# A nanobody against a T/G mismatch-specific endonuclease

The target is the T/G mismatch-specific endonuclease from Geodermatophilaceae.

Target sequence: MDLARRDGTDEAVVLLDRLVHARVVDLADVRSAVAVLPRCRGSAYARRAVALADGLAQSPPETRLRLLLHRSGLPRPVAQYEVRSGGRFVARVDFAWPEHRLALEYDGAWHGAPDELPRDRRRINGLLAAGWRVHFVTKSDLRRPDVLLADLARILSPG

Starting nanobody, numbered sequentially along the chain: QVQLVESGGGLAKPGGSLRLSCVATGTGFPVAARGWYRQAPGKDRELVAEILAGGGTDYADSVKGRFTISRDDAKNAVYLQMSDLKSEDTAVYYCNIITIERVGPVRLLVMYWGQGTRVTVSS

Predicted structure:
Amino acid sequence: MDLARRDGTDEAVVLLDRLVHARVVDLADVRSAVAVLPRCRGSAYARRAVALADGLAQSPPETRLRLLLHRSGLPRPVAQYEVRSGGRFVARVDFAWPEHRLALEYDGAWHGAPDELPRDRRRINGLLAAGWRVHFVTKSDLRRPDVLLADLARILSPG
Amino acid sequence: QVQLVESGGGLAKPGGSLRLSCVATGTGFPVAARGWYRQAPGKDRELVAEILAGGGTDYADSVKGRFTISRDDAKNAVYLQMSDLKSEDTAVYYCNIITIERVGPVRLLVMYWGQGTRVTVSS
Repeated sequence: MDLARRDGTDEAVVLLDRLVHARVVDLADVRSAVAVLPRCRGSAYARRAVALADGLAQSPPETRLRLLLHRSGLPRPVAQYEVRSGGRFVARVDFAWPEHRLALEYDGAWHGAPDELPRDRRRINGLLAAGWRVHFVTKSDLRRPDVLLADLARILSPG
Repeated sequence: QVQLVESGGGLAKPGGSLRLSCVATGTGFPVAARGWYRQAPGKDRELVAEILAGGGTDYADSVKGRFTISRDDAKNAVYLQMSDLKSEDTAVYYCNIITIERVGPVRLLVMYWGQGTRVTVSS
């Protein structure tokens, strides 16, 4: 029962992030509307979804990854972070831990061999040249979230 | 540990040629790309040329048709043949590699740099 509600909440958050990003709705207006609803099962669900939405994600997998990271015990990353080097813009990344110089990117299209780079080479090279490490999350990684989180915890550990 | 050693820099006249070499050691992970960057005085470091494990190449517009990147996997080496040199090619040239470092299912991209070799083009 709780698992099914969590899945439904995640899908509602995905939809809200998409609509806010596309400027179909204003997140503040949605929050105001939900705040005045009578308390019931439906409005509790809506309040939770609106509390979790931020409108920054550019795709549903990005929202799902954010929620996974939010529920984890990991340090909270910054979504849609602008990496800069010497004051110049380098790239905007899906998620960042700036103190660790670690970028986390969803790339559902990257299925390549162990020695193959993602398609956006100039952007990735810019990040790497700026001293950032880049980790790519695939679609299959999201199906095994415990493994992904354990690996991120190792990367974020000091030393 | 990964180490990259450049050689082949020096003084050239405009229109001349140089061949840069870079040998990598300690590469315990797959090398996905090898490249050359350069940094002229007062400028940011910029990509000059890159060669992927699969053989694909990319060049800065300013060097296309004049510079050629190549590699020798048996020697773990990458080369930059520079021809028709111009004064604006004066810079410190750095080789690099990009590894895909796997710990379990994690794919972590890491870039390693050489110490640099100076190229001076002057009349």

Every structure and outcome here is a computed prediction, and none comes from an experiment.

## Around the three CDR loops

Problem: In round 1, what does P30E+V106R, in the binder's CDR1 and CDR3, do?

Solution: The pair outperforms the starting design in silico and becomes the baseline. E30 rests against target P114, where proline had no steady partner. R106 gives up valine's contacts with target H135, D151 and I155 and only grazes G112. Binder A53 and I100 also reach P114, but neither swap can take the credit alone.

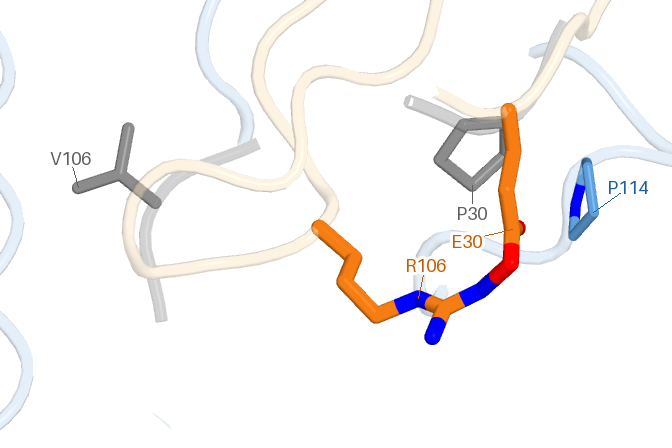
P30E+V106R with target P114, showing old side chains in gray, new ones in orange and target residues in blue. In every panel, a dashed line is a polar contact in that particular model; the text goes by what most predictions agree on, which may be fewer bonds.

Problem: How does G54S, in CDR2, fare in round 2?

Solution: It outperforms the baseline in silico and is carried forward. Glycine only brushes target D115, whereas serine settles against it, and binder R107 gains target H111. A small polar side chain plausibly suits this acidic neighbor.

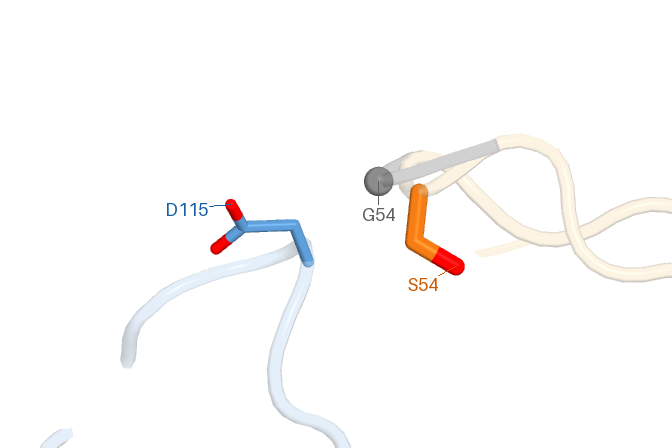
G54S beside target D115.

Problem: Round 3 shortens a CDR2 side chain with L52V. Does it matter?

Solution: The two designs tie in silico, so leucine stays. Valine keeps the contact with target R121 and adds L117, suggesting that either hydrophobic residue fits.

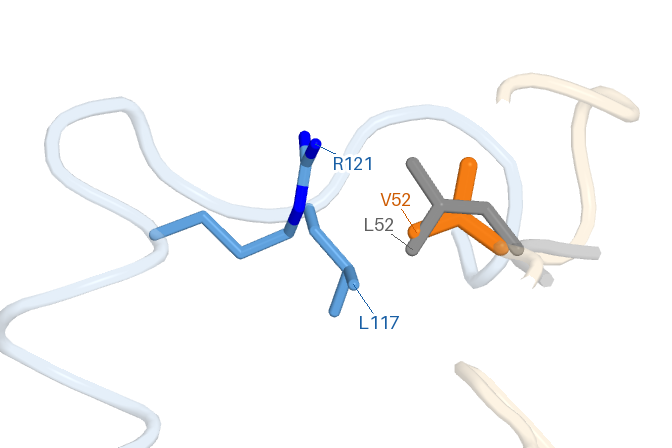
L52V with target L117 and R121.

## CDR3 and the loops beside it

Problem: What follows from R107M, which removes a CDR3 charge, in round 4?

Solution: It underperforms in silico by a wide margin and is dropped. Arginine lies against target W110, H111, G112, F136 and T138, with a salt bridge to D141 and a backbone hydrogen bond to F136. Methionine retains only W110 and G112, and its backbone bonds to H135 instead. Both the charge and the broad contact probably count.

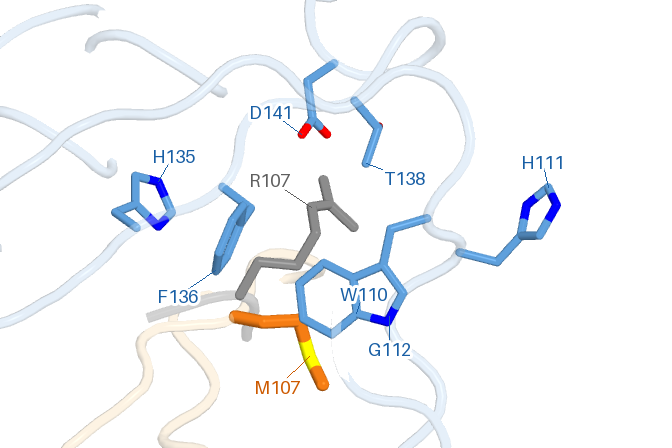
R107M among target W110, H111, G112, H135, F136, T138 and D141.

Problem: And R106T, one position earlier, in round 5?

Solution: In silico it draws level with the baseline, which stands. Where arginine skims target G112, threonine touches H135 and hydrogen-bonds to D151. Binder R107, however, loses target W110, H111 and its backbone bond to F136, so gains and losses may cancel.

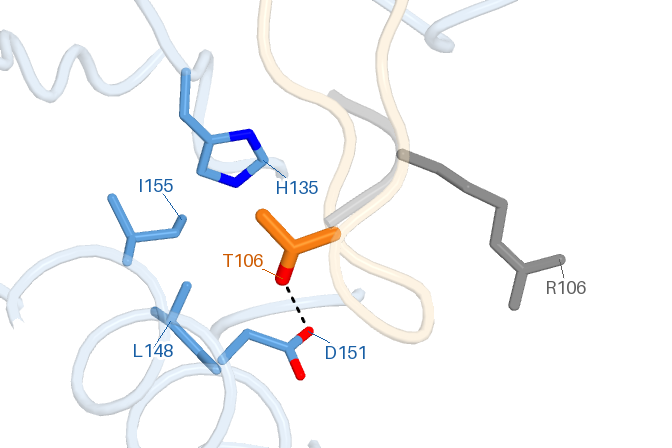
R106T with target H135, L148, D151 and I155.

Problem: Round 6 combines A32V+P105R, in CDR1 and CDR3. What results?

Solution: No clear difference emerges in silico, and neither swap is kept. V32 adds target P114 to alanine's contact with L117. Proline at 105 leans on target D151, while arginine bonds to it through the backbone and reaches V147, but sits near the like-charged R144. Binder R106 gains salt bridges to target D141 and D151 as binder A53 loses P114 and D115. The separate effects remain unresolved.

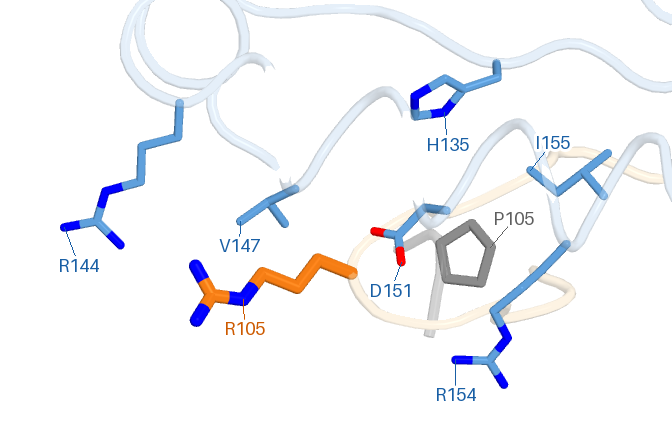
P105R near target R144, V147 and D151.

Problem: What does a large ring in CDR2, A53Y, bring in round 7?

Solution: It matches the baseline in silico and is set aside. Tyrosine touches the same target residues as alanine, P114 and D115, while binder S54 loses D115. The added bulk finds no new partner.

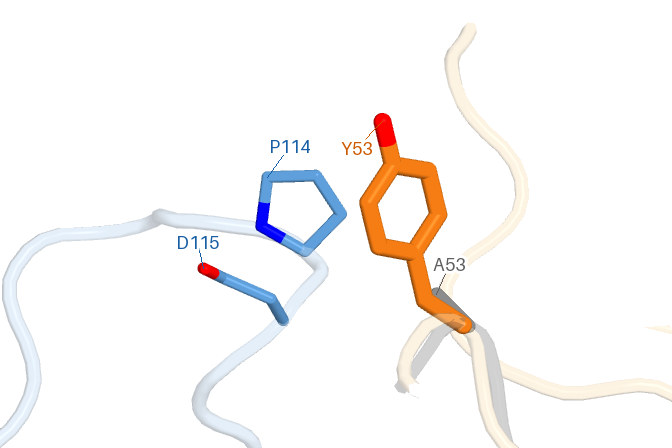
A53Y beside target P114 and D115.

Problem: In round 8, how does L109I, an exchange of isomers in CDR3, compare?

Solution: Isoleucine heavily underperforms in silico, so leucine remains. Both touch target W110, L128 and F136 and pair backbones with V134, but isoleucine misses L117, and binder R107 loses target H111. This hydrophobic patch appears sensitive to side-chain shape.

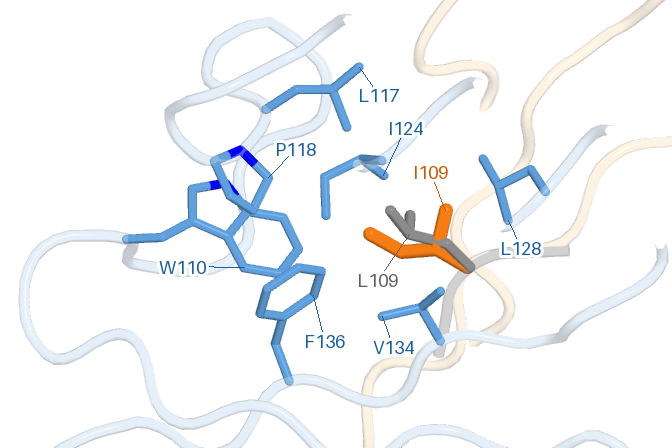
L109I among target W110, L117, L128, V134 and F136.

## The CDR3 tip and CDR1

Problem: Round 9 restores the original CDR3 residue with R106V. What happens?

Solution: The reversal underperforms in silico and is discarded, which supports arginine's own contribution. Valine regains target H135, D151 and I155, but binder I100 and R107 lose target W110, and R107 also loses H111. Threonine suffered similar losses yet tied, perhaps because its hydroxyl can bond to D151.

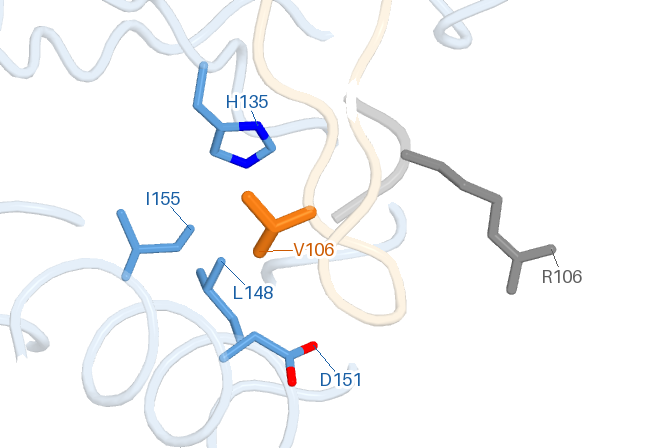
R106V with target H135, L148, D151 and I155.

Problem: What comes of P105S, at the CDR3 tip, in round 10?

Solution: Serine underperforms proline in silico and is not adopted. It turns a simple contact with target D151 into hydrogen bonds, and binder R106 gains a salt bridge to target D141. Binder R107, though, loses target W110, H111 and its backbone bond to F136, which may outweigh those gains.

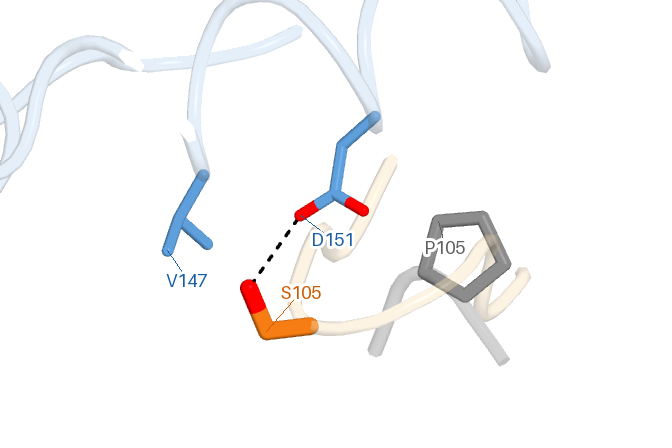
P105S near target V147 and D151.

Problem: How does A32V, in CDR1, do by itself in round 11?

Solution: Alone, it underperforms the baseline in silico, and alanine stays. Valine touches target P114 as well as L117, but binder A53 loses P114, S54 loses D115 and R107 loses W110. The larger residue may unsettle its neighbors in this setting.

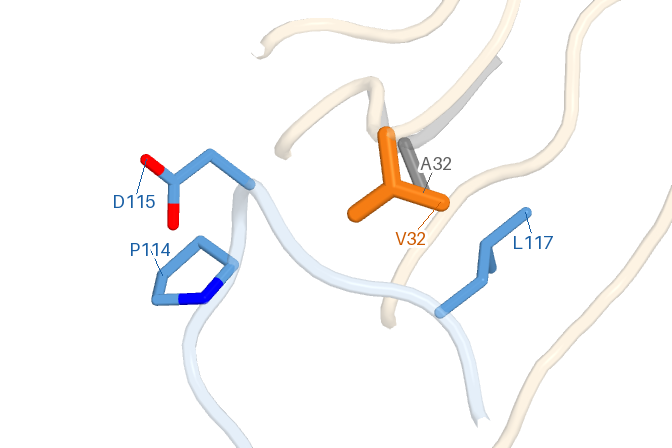
A32V with target P114, D115 and L117.

Problem: Round 12 puts an acid at the CDR3 tip with P105E. What is the effect?

Solution: Glutamate outperforms proline in silico, giving a new baseline. It forms a salt bridge with target R144, touches V147 and bonds to D151 through its backbone, though it lies near the like-charged D141. Binder R106 now bridges to D141 and hydrogen-bonds to H135, while binder I100 and R107 lose target W110. Arginine and serine at 105 also came with the D141 bridge and the D151 backbone bond, so pairing with R144 is the likeliest advantage.

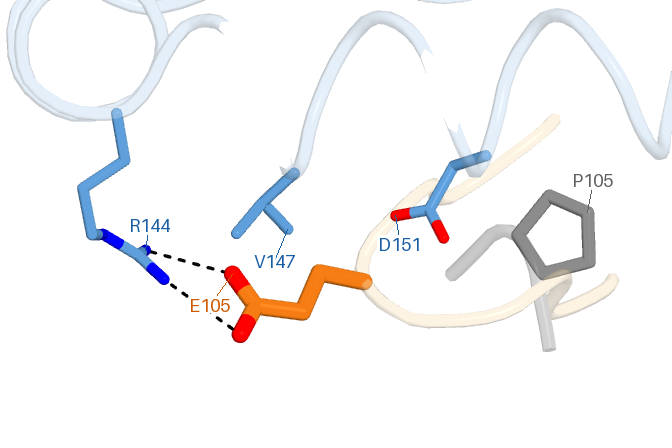
P105E with target R144, V147 and D151.

Problem: With E105 in place, what does A32V do in round 13?

Solution: This time the result is even in silico, and the baseline holds. Valine, like alanine, touches only target L117, and binder D58 gains a salt bridge to target R122. The swap's cost seems to depend on the surrounding design.

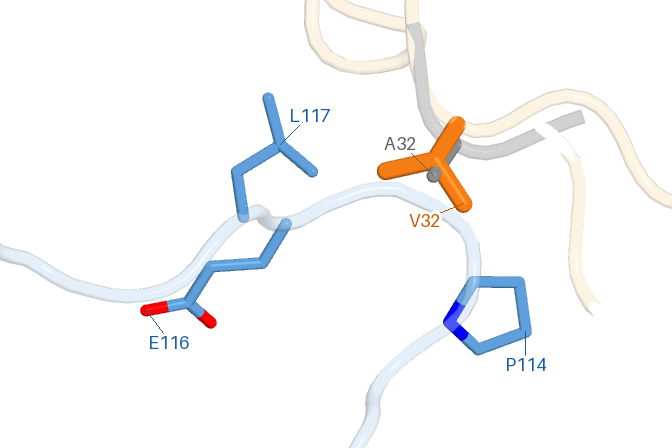
A32V near target P114, E116 and L117.

## CDR2 and the body of CDR3

Problem: In round 14, what happens when D58S+R106L removes charges from CDR2 and CDR3?

Solution: The design keeps pace in silico without replacing the baseline. Neither residue at 58 has a steady target partner. Leucine at 106 gives up arginine's salt bridges to target D141 and D151 but lies against H135, D151, L152 and I155. Hydrophobic contact may substitute for charge here, although the accompanying swap leaves that uncertain.

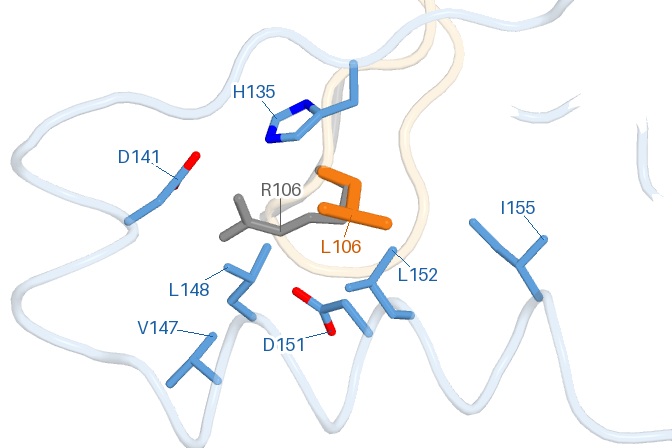
R106L among target H135, D141, D151, L152 and I155.

Problem: What about R106K+L109F, both in CDR3, in round 15?

Solution: Together they underperform sharply in silico, and both are dropped. Lysine keeps both salt bridges but loses target I155 and the hydrogen bond to H135. Phenylalanine keeps target L117, L128 and the V134 backbone pairing, trading W110 for F136. Binder E30 also comes near the like-charged target D115. Round 8 makes position 109 a suspect, but the blame cannot be assigned.

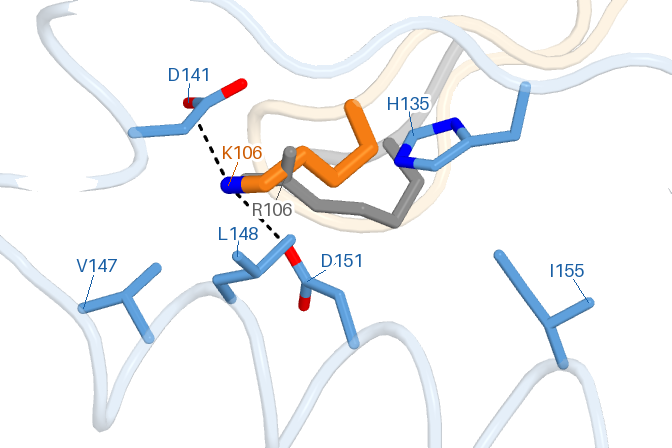
R106K with target H135, D141, L148, D151 and I155.

Problem: Round 16 adds a hydroxyl in CDR2 with A53S. Does anything shift?

Solution: Performance in silico is essentially unchanged, so alanine is retained. Both residues make only glancing contact with target P114 and D115.

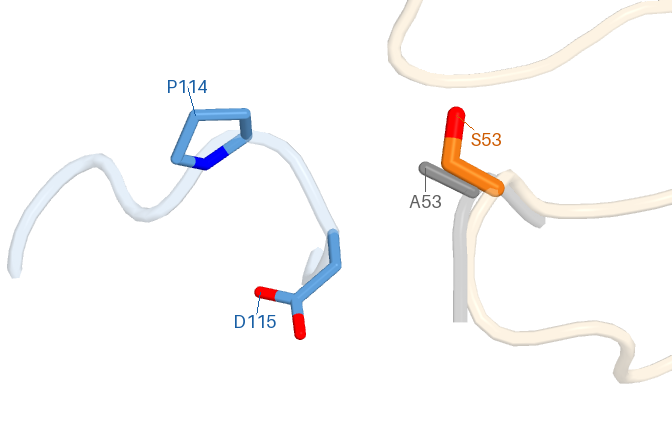
A53S beside target P114 and D115.

## The whole interface

The best design is the baseline from round 12, carrying P30E+G54S+P105E+V106R. It far outperforms the starting nanobody in silico, and its interface is predicted with confidence.

Final sequence: QVQLVESGGGLAKPGGSLRLSCVATGTGFEVAARGWYRQAPGKDRELVAEILASGGTDYADSVKGRFTISRDDAKNAVYLQMSDLKSEDTAVYYCNIITIERVGERRLLVMYWGQGTRVTVSS

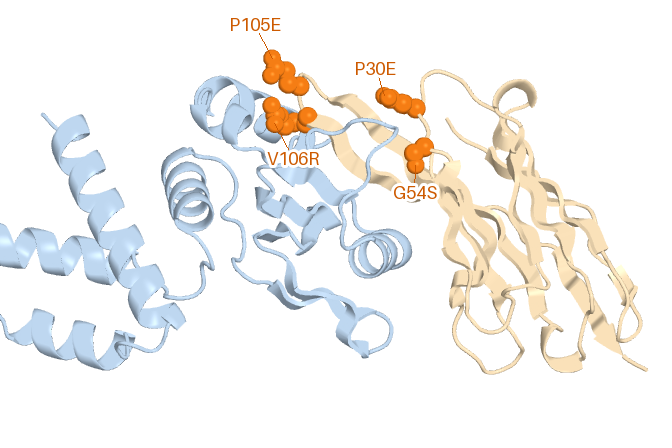
The final complex, with the target in pale blue, the binder in pale orange and side chains that differ from the start as orange spheres.

The predictions favor an interface carried by CDR3. At binder position 109 they prefer leucine, which touches target W110, L117 and L128 and pairs its backbone with V134. At 107 they prefer arginine to methionine, although its contacts vary between models and narrow to target G112 and H135 in the final one. At 105 they favor an acid facing target R144. Arginine at 106 complements target D141 and D151, though threonine, and leucine alongside D58S, each match it in the designs where they appear.

Around this core, binder I98, M111 and W113 cover target L128 and A129, while binder D44 and E50 pair with target R88 and R121. These positions are never varied, so their importance is inferred from contacts alone. Serine is favored over glycine at binder position 54, although its contact with target D115 does not persist in the final model. Positions 52 and 53 tolerate the swaps tried, and valine at 32 offers nothing over alanine.

The predictions argue most strongly against R107M, L109I and the combination R106K+L109F, and also against serine at 105 or valine at 106. A new local contact is best weighed against what the rest of CDR3 gives up.